Reading an antibody interface on a bacterial DUF4411 protein

A phenylalanine sits on a helix of a bacterial DUF4411 domain-containing protein, with alanines, glutamates and a lysine for neighbours. This mix of oily and charged surface is the site for the antibody Fv variants compared here. The structures and outcomes that follow are computed by a structural model, so they are plausible predictions that no measurement has checked.

The target sequence is: MSYIFDTSAFSQLFRNYYRGRFPTLWGQFDSLVQAGSITATREVAREIEDGPVATLRDWAKGQKPLFPSPAAEEGAFVSKIFAVRHFQQVIEQKKLLKGGKNADPFVIARAAVLEATVVTIEGKPKNGAKIPNICEHFKIDCVSLEGFMEREDWSF

The starting antibody is: VH: QVQLVQSGAEVKKPGSSVKVSCKASGGTSSSGGTNWVRQAPGQGLEWMGGINPKIDTINYAQKFQGRVTITADKSTSTAYMELSSLRSEDTAVYYCARRDGALPPASRAMAVWGQGTTVTVSS VL: QSVLTQPPSASGTPGQRVTISCSGSSSNIGEYDVNWYQQLPGTAPKLLIYDDSYRPSGVPDRFSGSKSGTSASLAISGLQSEDEADYYCAADDSSLSAWVFGGGIKLTVL

Predicted structure:
Amino acid sequence: MSYIFDTSAFSQLFRNYYRGRFPTLWGQFDSLVQAGSITATREVAREIEDGPVATLRDWAKGQKPLFPSPAAEEGAFVSKIFAVRHFQQVIEQKKLLKGGKNADPFVIARAAVLEATVVTIEGKPKNGAKIPNICEHFKIDCVSLEGFMEREDWSF
Amino acid sequence: QVQLVQSGAEVKKPGSSVKVSCKASGGTSSSGGTNWVRQAPGQGLEWMGGINPKIDTINYAQKFQGRVTITADKSTSTAYMELSSLRSEDTAVYYCARRDGALPPASRAMAVWGQGTTVTVSS
Amino acid sequence: QSVLTQPPSASGTPGQRVTISCSGSSSNIGEYDVNWYQQLPGTAPKLLIYDDSYRPSGVPDRFSGSKSGTSASLAISGLQSEDEADYYCAADDSSLSAWVFGGGIKLTVL
């Protein structure tokens, strides 16, 4: 199983689970990262760097292979997302509010190309353009952080 | 496990077009898209483009933009590559290639290759 | 000229260790995984190493890959006559939006 984490999923994980207190969780997480089963994008790394979670920022600096630039096919899929006017408008508005950064379309595009599952804590509002809404539109598998843990049969 | 079977060898005149097919059999629909790679006699490998019909994306190498058309037919599990305005330097073996479901999900490596289609362009 | 640079040839004797190099840039090897392909005479390429250093099922452990910065290496230990082939490195390239290959290296086993 392959997963693409967005910034929100990483942030919740690092904020809520201290490494010294959850060694089994972090052992399993680190193993999945090393195996390539958890990936992300360059744009997620950029959001992490600007974000408030210091342990995540420090960790991400040591994880450069986790955050590649978009491949050409991923860029082509981002264009498909932007071809849906409602999605484009909300993504661009959110980008302006976040200082010119929005990883959402790139997370989704990488999941589409790799046939992977998006992991996010974003909700799915009616008629929205959050990650779960866009994934539903393009039939891309999308789970919460708890859903990810359930699929990996994590219990602690 | 997926197998890729390509159409047979072709001899073409300069200025004409060639269309090569690549049929996938075996394996599952979880496979990625199809890439096209050519190899001129005594030369190296050159990526031409690729198509992923599951997500409706097509990409072309800049060198071939405008001369190559890549399509797919989901109902027959067949990808096609058409190269127009053929020149003598287009003489090559043309391969289709795909990732394999046995590789890790994040891998983009081309694990499965067709047997190749020899296209000879001569006047 | 190929985007990734490989020497045109290498040679070794049975039992030796040989190392095949591949040099790229920050837009390819520097940010994407390197794959290696073996091509025996008259055959299609075969995936030998994926994602810098991993072997597909059926590839002997005497083949190993590594990457440092914008360069990659394929090492073959215990060289055998059947290893005589062309070897290509490959990676994505962000500036070209394409797969790029090395020019290939012909390995001769003496």

Numbering runs sequentially along each chain. Antibody residues are marked heavy-chain or light-chain, and all others belong to the target. At the start, heavy-chain CDR-H2 covers that phenylalanine, F77, while CDR-H3 meets L114 and the light chain lies along S69 to A72. Each round alters the incumbent, the best design so far.

What comes of pairing heavy-chain T57D with heavy-chain P104I? The threonine, in CDR-H2, hydrogen-bonds to E73 and rests against A76 and F77, while the proline, in CDR-H3, has no lasting contact. The ranking hardly moves, and the incumbent stays. The aspartate puts a negative charge near E73, the isoleucine finds no partner, and packing against V113 and L114 is lost elsewhere. These contacts look unfavourable and do not explain the level result.

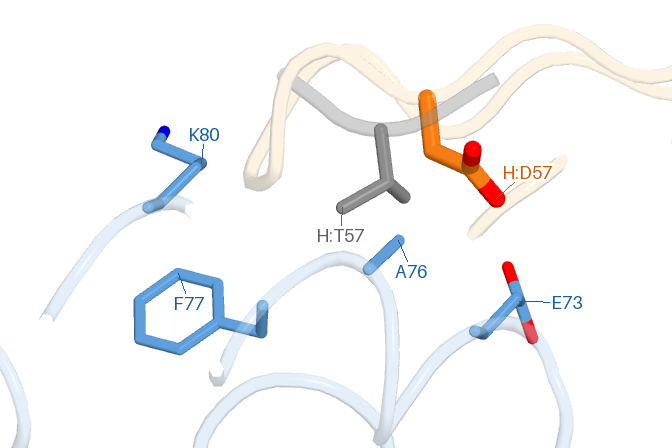
Heavy-chain T57D, with the old side chain in gray, the new one in orange, and target E73, A76, F77 and K80 in blue. In every panel, a dashed line is a polar contact in that particular model; only those that persist from model to model count as bonds in the text.

How does heavy-chain A106L fare? This CDR-H3 alanine only grazes S2, T39 and L114. Predicted binding is about the same, so the alanine remains. Leucine does settle against T39 and L114, but the extra contact apparently adds little.

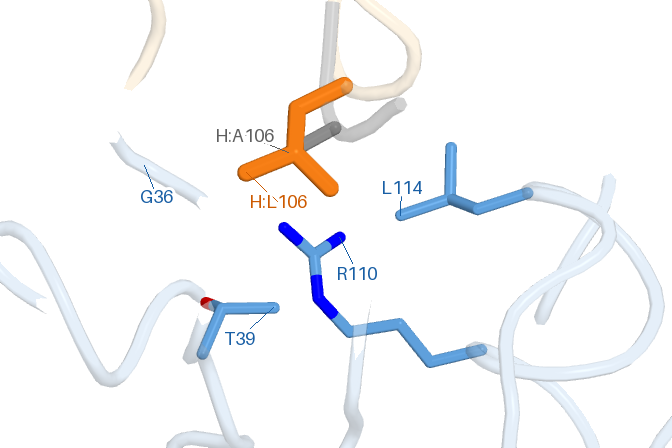
Heavy-chain A106L beside target G36, T39, R110 and L114.

What does heavy-chain R108V do? The arginine, also in CDR-H3, leans on L114. The result is a large predicted loss, and the replacement is dropped. The model can no longer place the antibody reliably. A short, branched valine may lack the reach needed here.

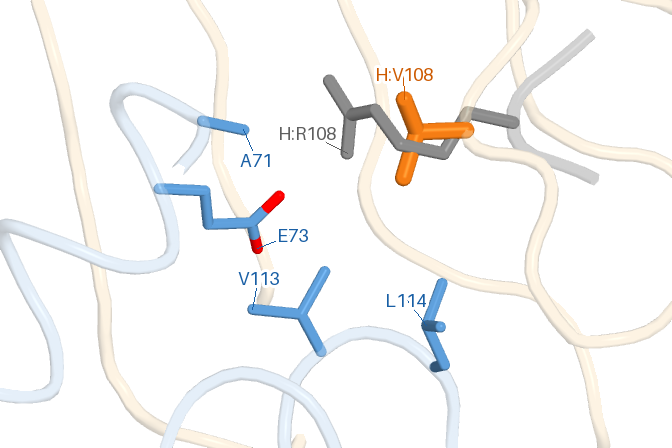
Heavy-chain R108V with target A71, E73, V113 and L114.

What happens when heavy-chain I55V accompanies light-chain Y32A? The CDR-H2 isoleucine nestles against F77, A112 and V113, and the CDR-L1 tyrosine hydrogen-bonds to the backbone of S69 and P70. The pair ranks worse and is set aside. Its docking is too uncertain to describe. Both replacements remove side-chain bulk from the interface, and either or both could be responsible.

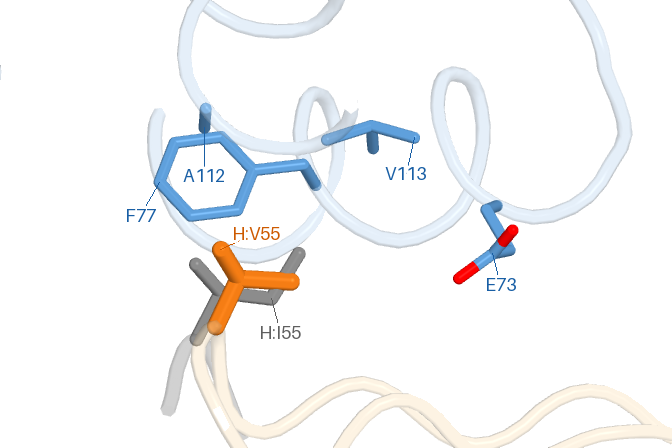
Heavy-chain I55V among target E73, F77, A112 and V113.

Where do heavy-chain G32E and D56F leave the design? The glycine, in CDR-H1, brushes E115, and the aspartate, in CDR-H2, just reaches K80. The modelled interface deteriorates sharply, so the incumbent stands. No dependable arrangement emerges. A new acid near E115 might be repelled, and removing one near K80 might cost some attraction, but this round cannot separate the two.

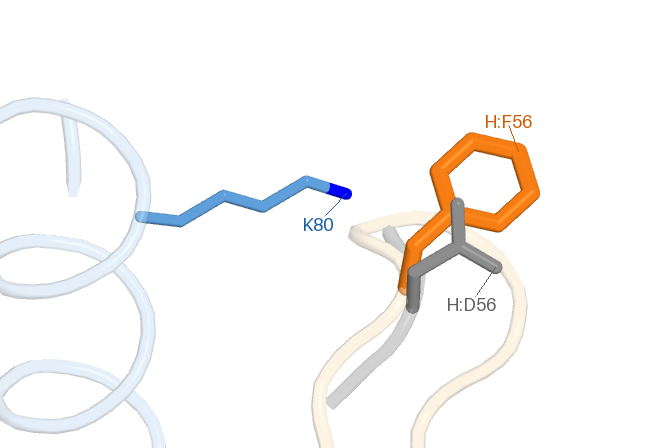
Heavy-chain D56F next to target K80.

What about heavy-chain T57M? The threonine still has its hydrogen bond to E73 and its contact with A76 and F77. Predicted affinity is essentially unchanged, and methionine is not adopted. It gives up the hydrogen bond and lies across A76, F77 and K80, while the backbone of heavy-chain I55 gains a hydrogen bond to K80. The gains and the loss may roughly cancel.

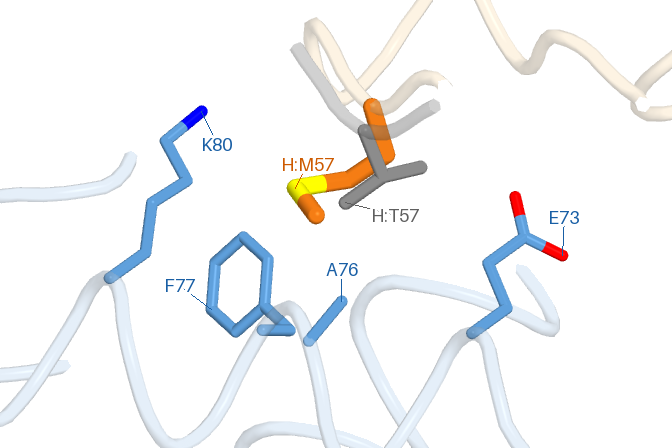
Heavy-chain T57M alongside target E73, A76, F77 and K80.

Does light-chain D92E make a difference? This CDR-L3 aspartate has no consistent contact with the target. The variant ranks better and becomes the incumbent. Glutamate touches A71 and hydrogen-bonds to the backbone of A72. Elsewhere, heavy-chain N52 closes against E73 and heavy-chain R108 leaves L114. The extra methylene probably lets the acid reach the start of the target helix, where exposed backbone amides suit a negative charge.

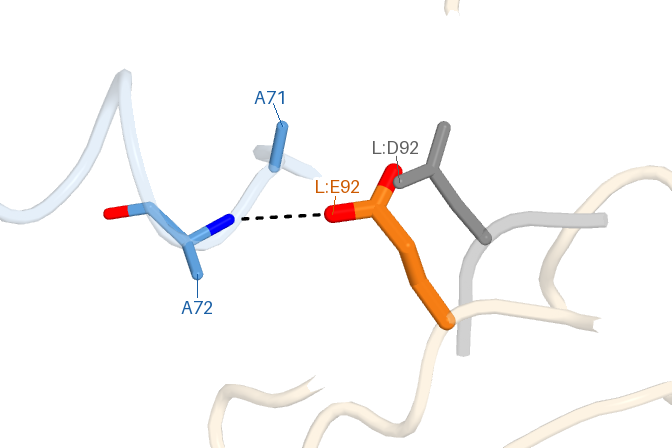
Light-chain D92E with target A71 and A72.

How does this incumbent respond to heavy-chain I55R? The isoleucine now contacts E73, F77, A112 and V113. Predicted binding is far weaker, and the isoleucine stays. With no trustworthy structure for the variant, the cause is uncertain, but burying a charge on this largely nonpolar patch is likely to be costly.

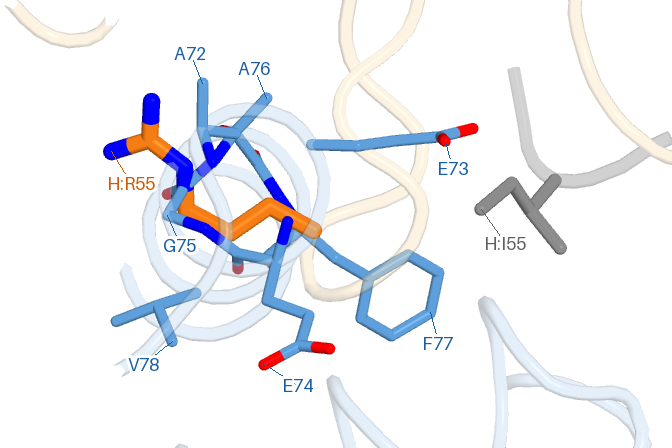
Heavy-chain I55R, superimposed on the earlier design's pose, with target residues A72 through V78.

What follows from heavy-chain N52R? This CDR-H2 asparagine sits against E73 and hydrogen-bonds to it. The two designs rank about level, so nothing is carried forward. Arginine forms salt bridges with E73 and E115, touches V113 and hydrogen-bonds to its backbone, and heavy-chain T57 picks up K80. The cost of ordering a flexible, charged side chain and stripping away its water may offset these additions.

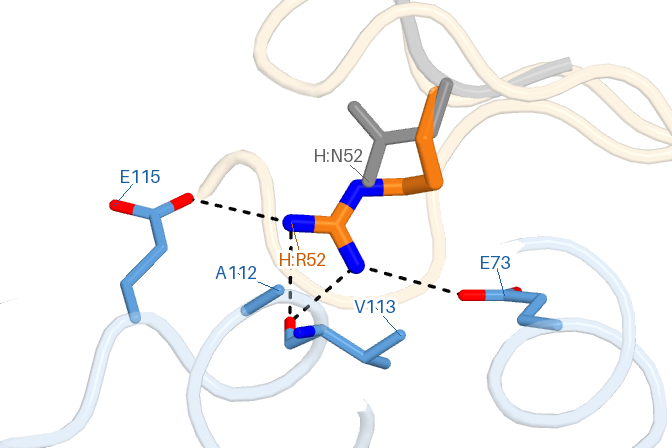
Heavy-chain N52R among target E73, A112, V113 and E115.

What is the effect of light-chain Y32L? In the incumbent, the tyrosine lies against S69 and hydrogen-bonds to the P70 backbone. Predicted affinity is much lower, and tyrosine is retained. Leucine only skims those residues, while heavy-chain R108 switches its salt bridge from E74 to E73 and moves away from the like-charged R110. This lone replacement suggests that the tyrosine's ring, its hydroxyl or both matter.

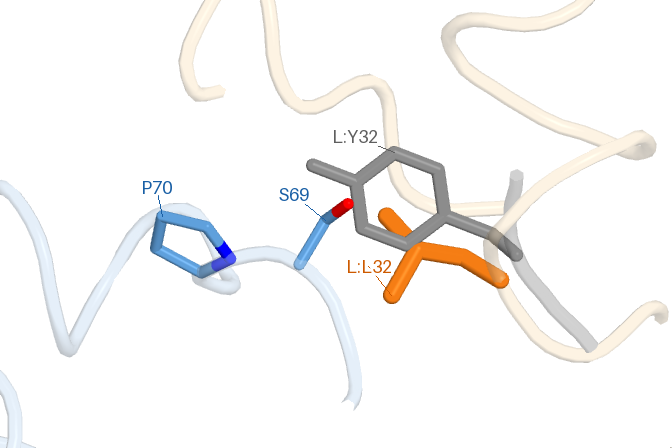
Light-chain Y32L beside target S69 and P70.

How do light-chain Y32N and S97N perform together? The tyrosine holds S69 and P70 as before, and the serine, in CDR-L3, makes glancing contact with A72. This variant ranks far worse and is discarded. Light-chain N32 hydrogen-bonds to S69 but misses P70, and light-chain N97 rests on A72. Losing the tyrosine is the likelier cause, given the leucine result, though the second replacement may contribute.

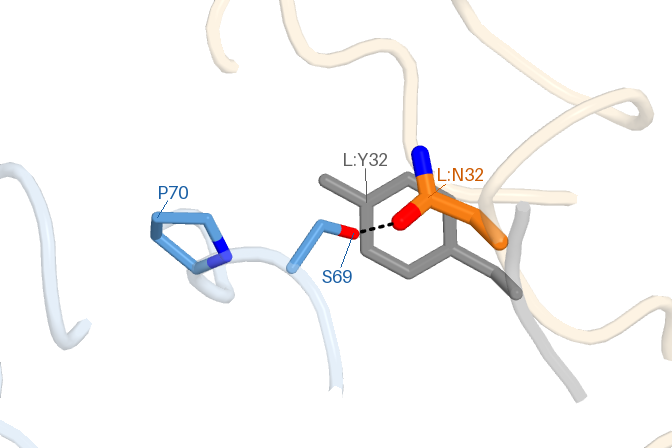
Light-chain Y32N beside target S69 and P70.

What do heavy-chain I55W and T57I bring? The isoleucine contacts E73, F77, A112 and V113, and the threonine now touches A76 and F77. The modelled interface improves, and both replacements join the incumbent. Tryptophan spreads over F77, A112, F138 and I140 and hydrogen-bonds to the A112 backbone, while its own backbone bonds to K80. The new isoleucine fits against E73, A76, F77 and K80. Heavy-chain A106 gains contact with T39, although light-chain E92 lets go of A71 and A72. Fuller coverage of the nonpolar surface around F77 is a plausible explanation, with the credit belonging to the pair.

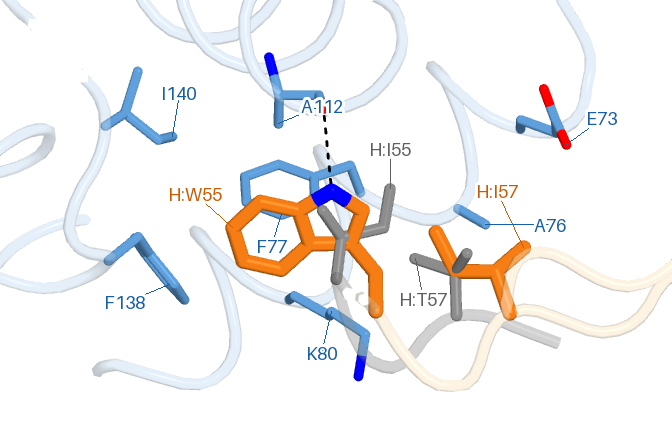
Heavy-chain I55W and T57I with target E73, A76, F77, K80, A112, F138 and I140.

Where does heavy-chain R108Y land? At this stage the arginine rests against A71. The replacement gives a predicted gain and is carried forward. Tyrosine contacts A71, E74, V113 and L114 and hydrogen-bonds to E74. Heavy-chain P105 shifts from S2 to G36, heavy-chain A106 moves from T39 to L114, and light-chain E92 regains A71. The ring seems to supply the reach that valine lacks, with a broad face for the nonpolar residues and a hydroxyl for the acid.

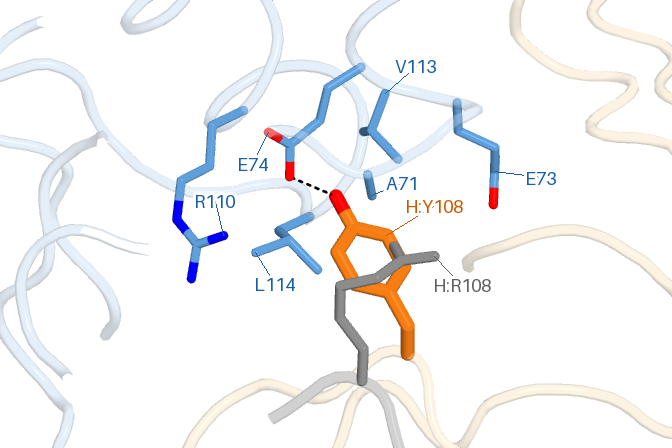
Heavy-chain R108Y among target A71, E73, E74, R110, V113 and L114.

What results from heavy-chain N52L with heavy-chain I57P? The asparagine touches and hydrogen-bonds to E73, and the isoleucine lies along E73, A76, F77 and K80. The predicted loss is large, leaving the incumbent in place. The model finds no convincing way to seat this variant. Leucine cannot make the side-chain hydrogen bond, and proline may distort CDR-H2, but neither is tested alone.

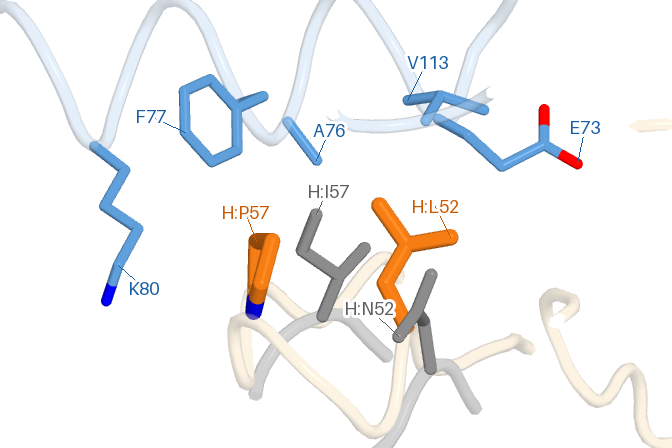
Heavy-chain N52L and I57P with target E73, A76, F77, K80 and V113.

The best design overall combines light-chain D92E with heavy-chain I55W, T57I and R108Y. It ranks far better than the start, and its interface is predicted with confidence.

Its sequence is: VH: QVQLVQSGAEVKKPGSSVKVSCKASGGTSSSGGTNWVRQAPGQGLEWMGGINPKWDIINYAQKFQGRVTITADKSTSTAYMELSSLRSEDTAVYYCARRDGALPPASYAMAVWGQGTTVTVSS VL: QSVLTQPPSASGTPGQRVTISCSGSSSNIGEYDVNWYQQLPGTAPKLLIYDDSYRPSGVPDRFSGSKSGTSASLAISGLQSEDEADYYCAAEDSSLSAWVFGGGIKLTVL

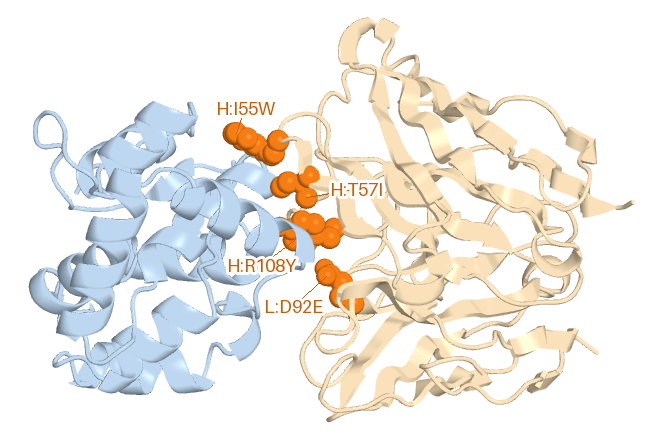
The whole final complex, with the target in pale blue, the antibody in pale orange, and side chains that differ from the start as orange spheres.

For this target, the predictions favor large nonpolar side chains around F77, supplied together by heavy-chain W55 and I57, and a tyrosine at heavy-chain 108 that covers V113 and L114 while bonding to E74. They also favor light-chain side chains long enough to hydrogen-bond to the target's backbone: Y32 at target P70 and E92 at target A72. Polar contacts complete the modelled interface, with heavy-chain N52 meeting E73, heavy-chain K54 pairing with E115, and light-chain E31 engaging R42 and S69, though the latter two positions are never varied.

The predictions argue against arginine at heavy-chain 55, valine at heavy-chain 108, and trading light-chain Y32 for a smaller residue. Heavy-chain G32E with D56F, and heavy-chain N52L with I57P, are disfavored as pairs. Added contact alone, as with heavy-chain L106 or R52, leaves the ranking about where it is. What the model prefers is broad nonpolar coverage combined with well-placed hydrogen bonds.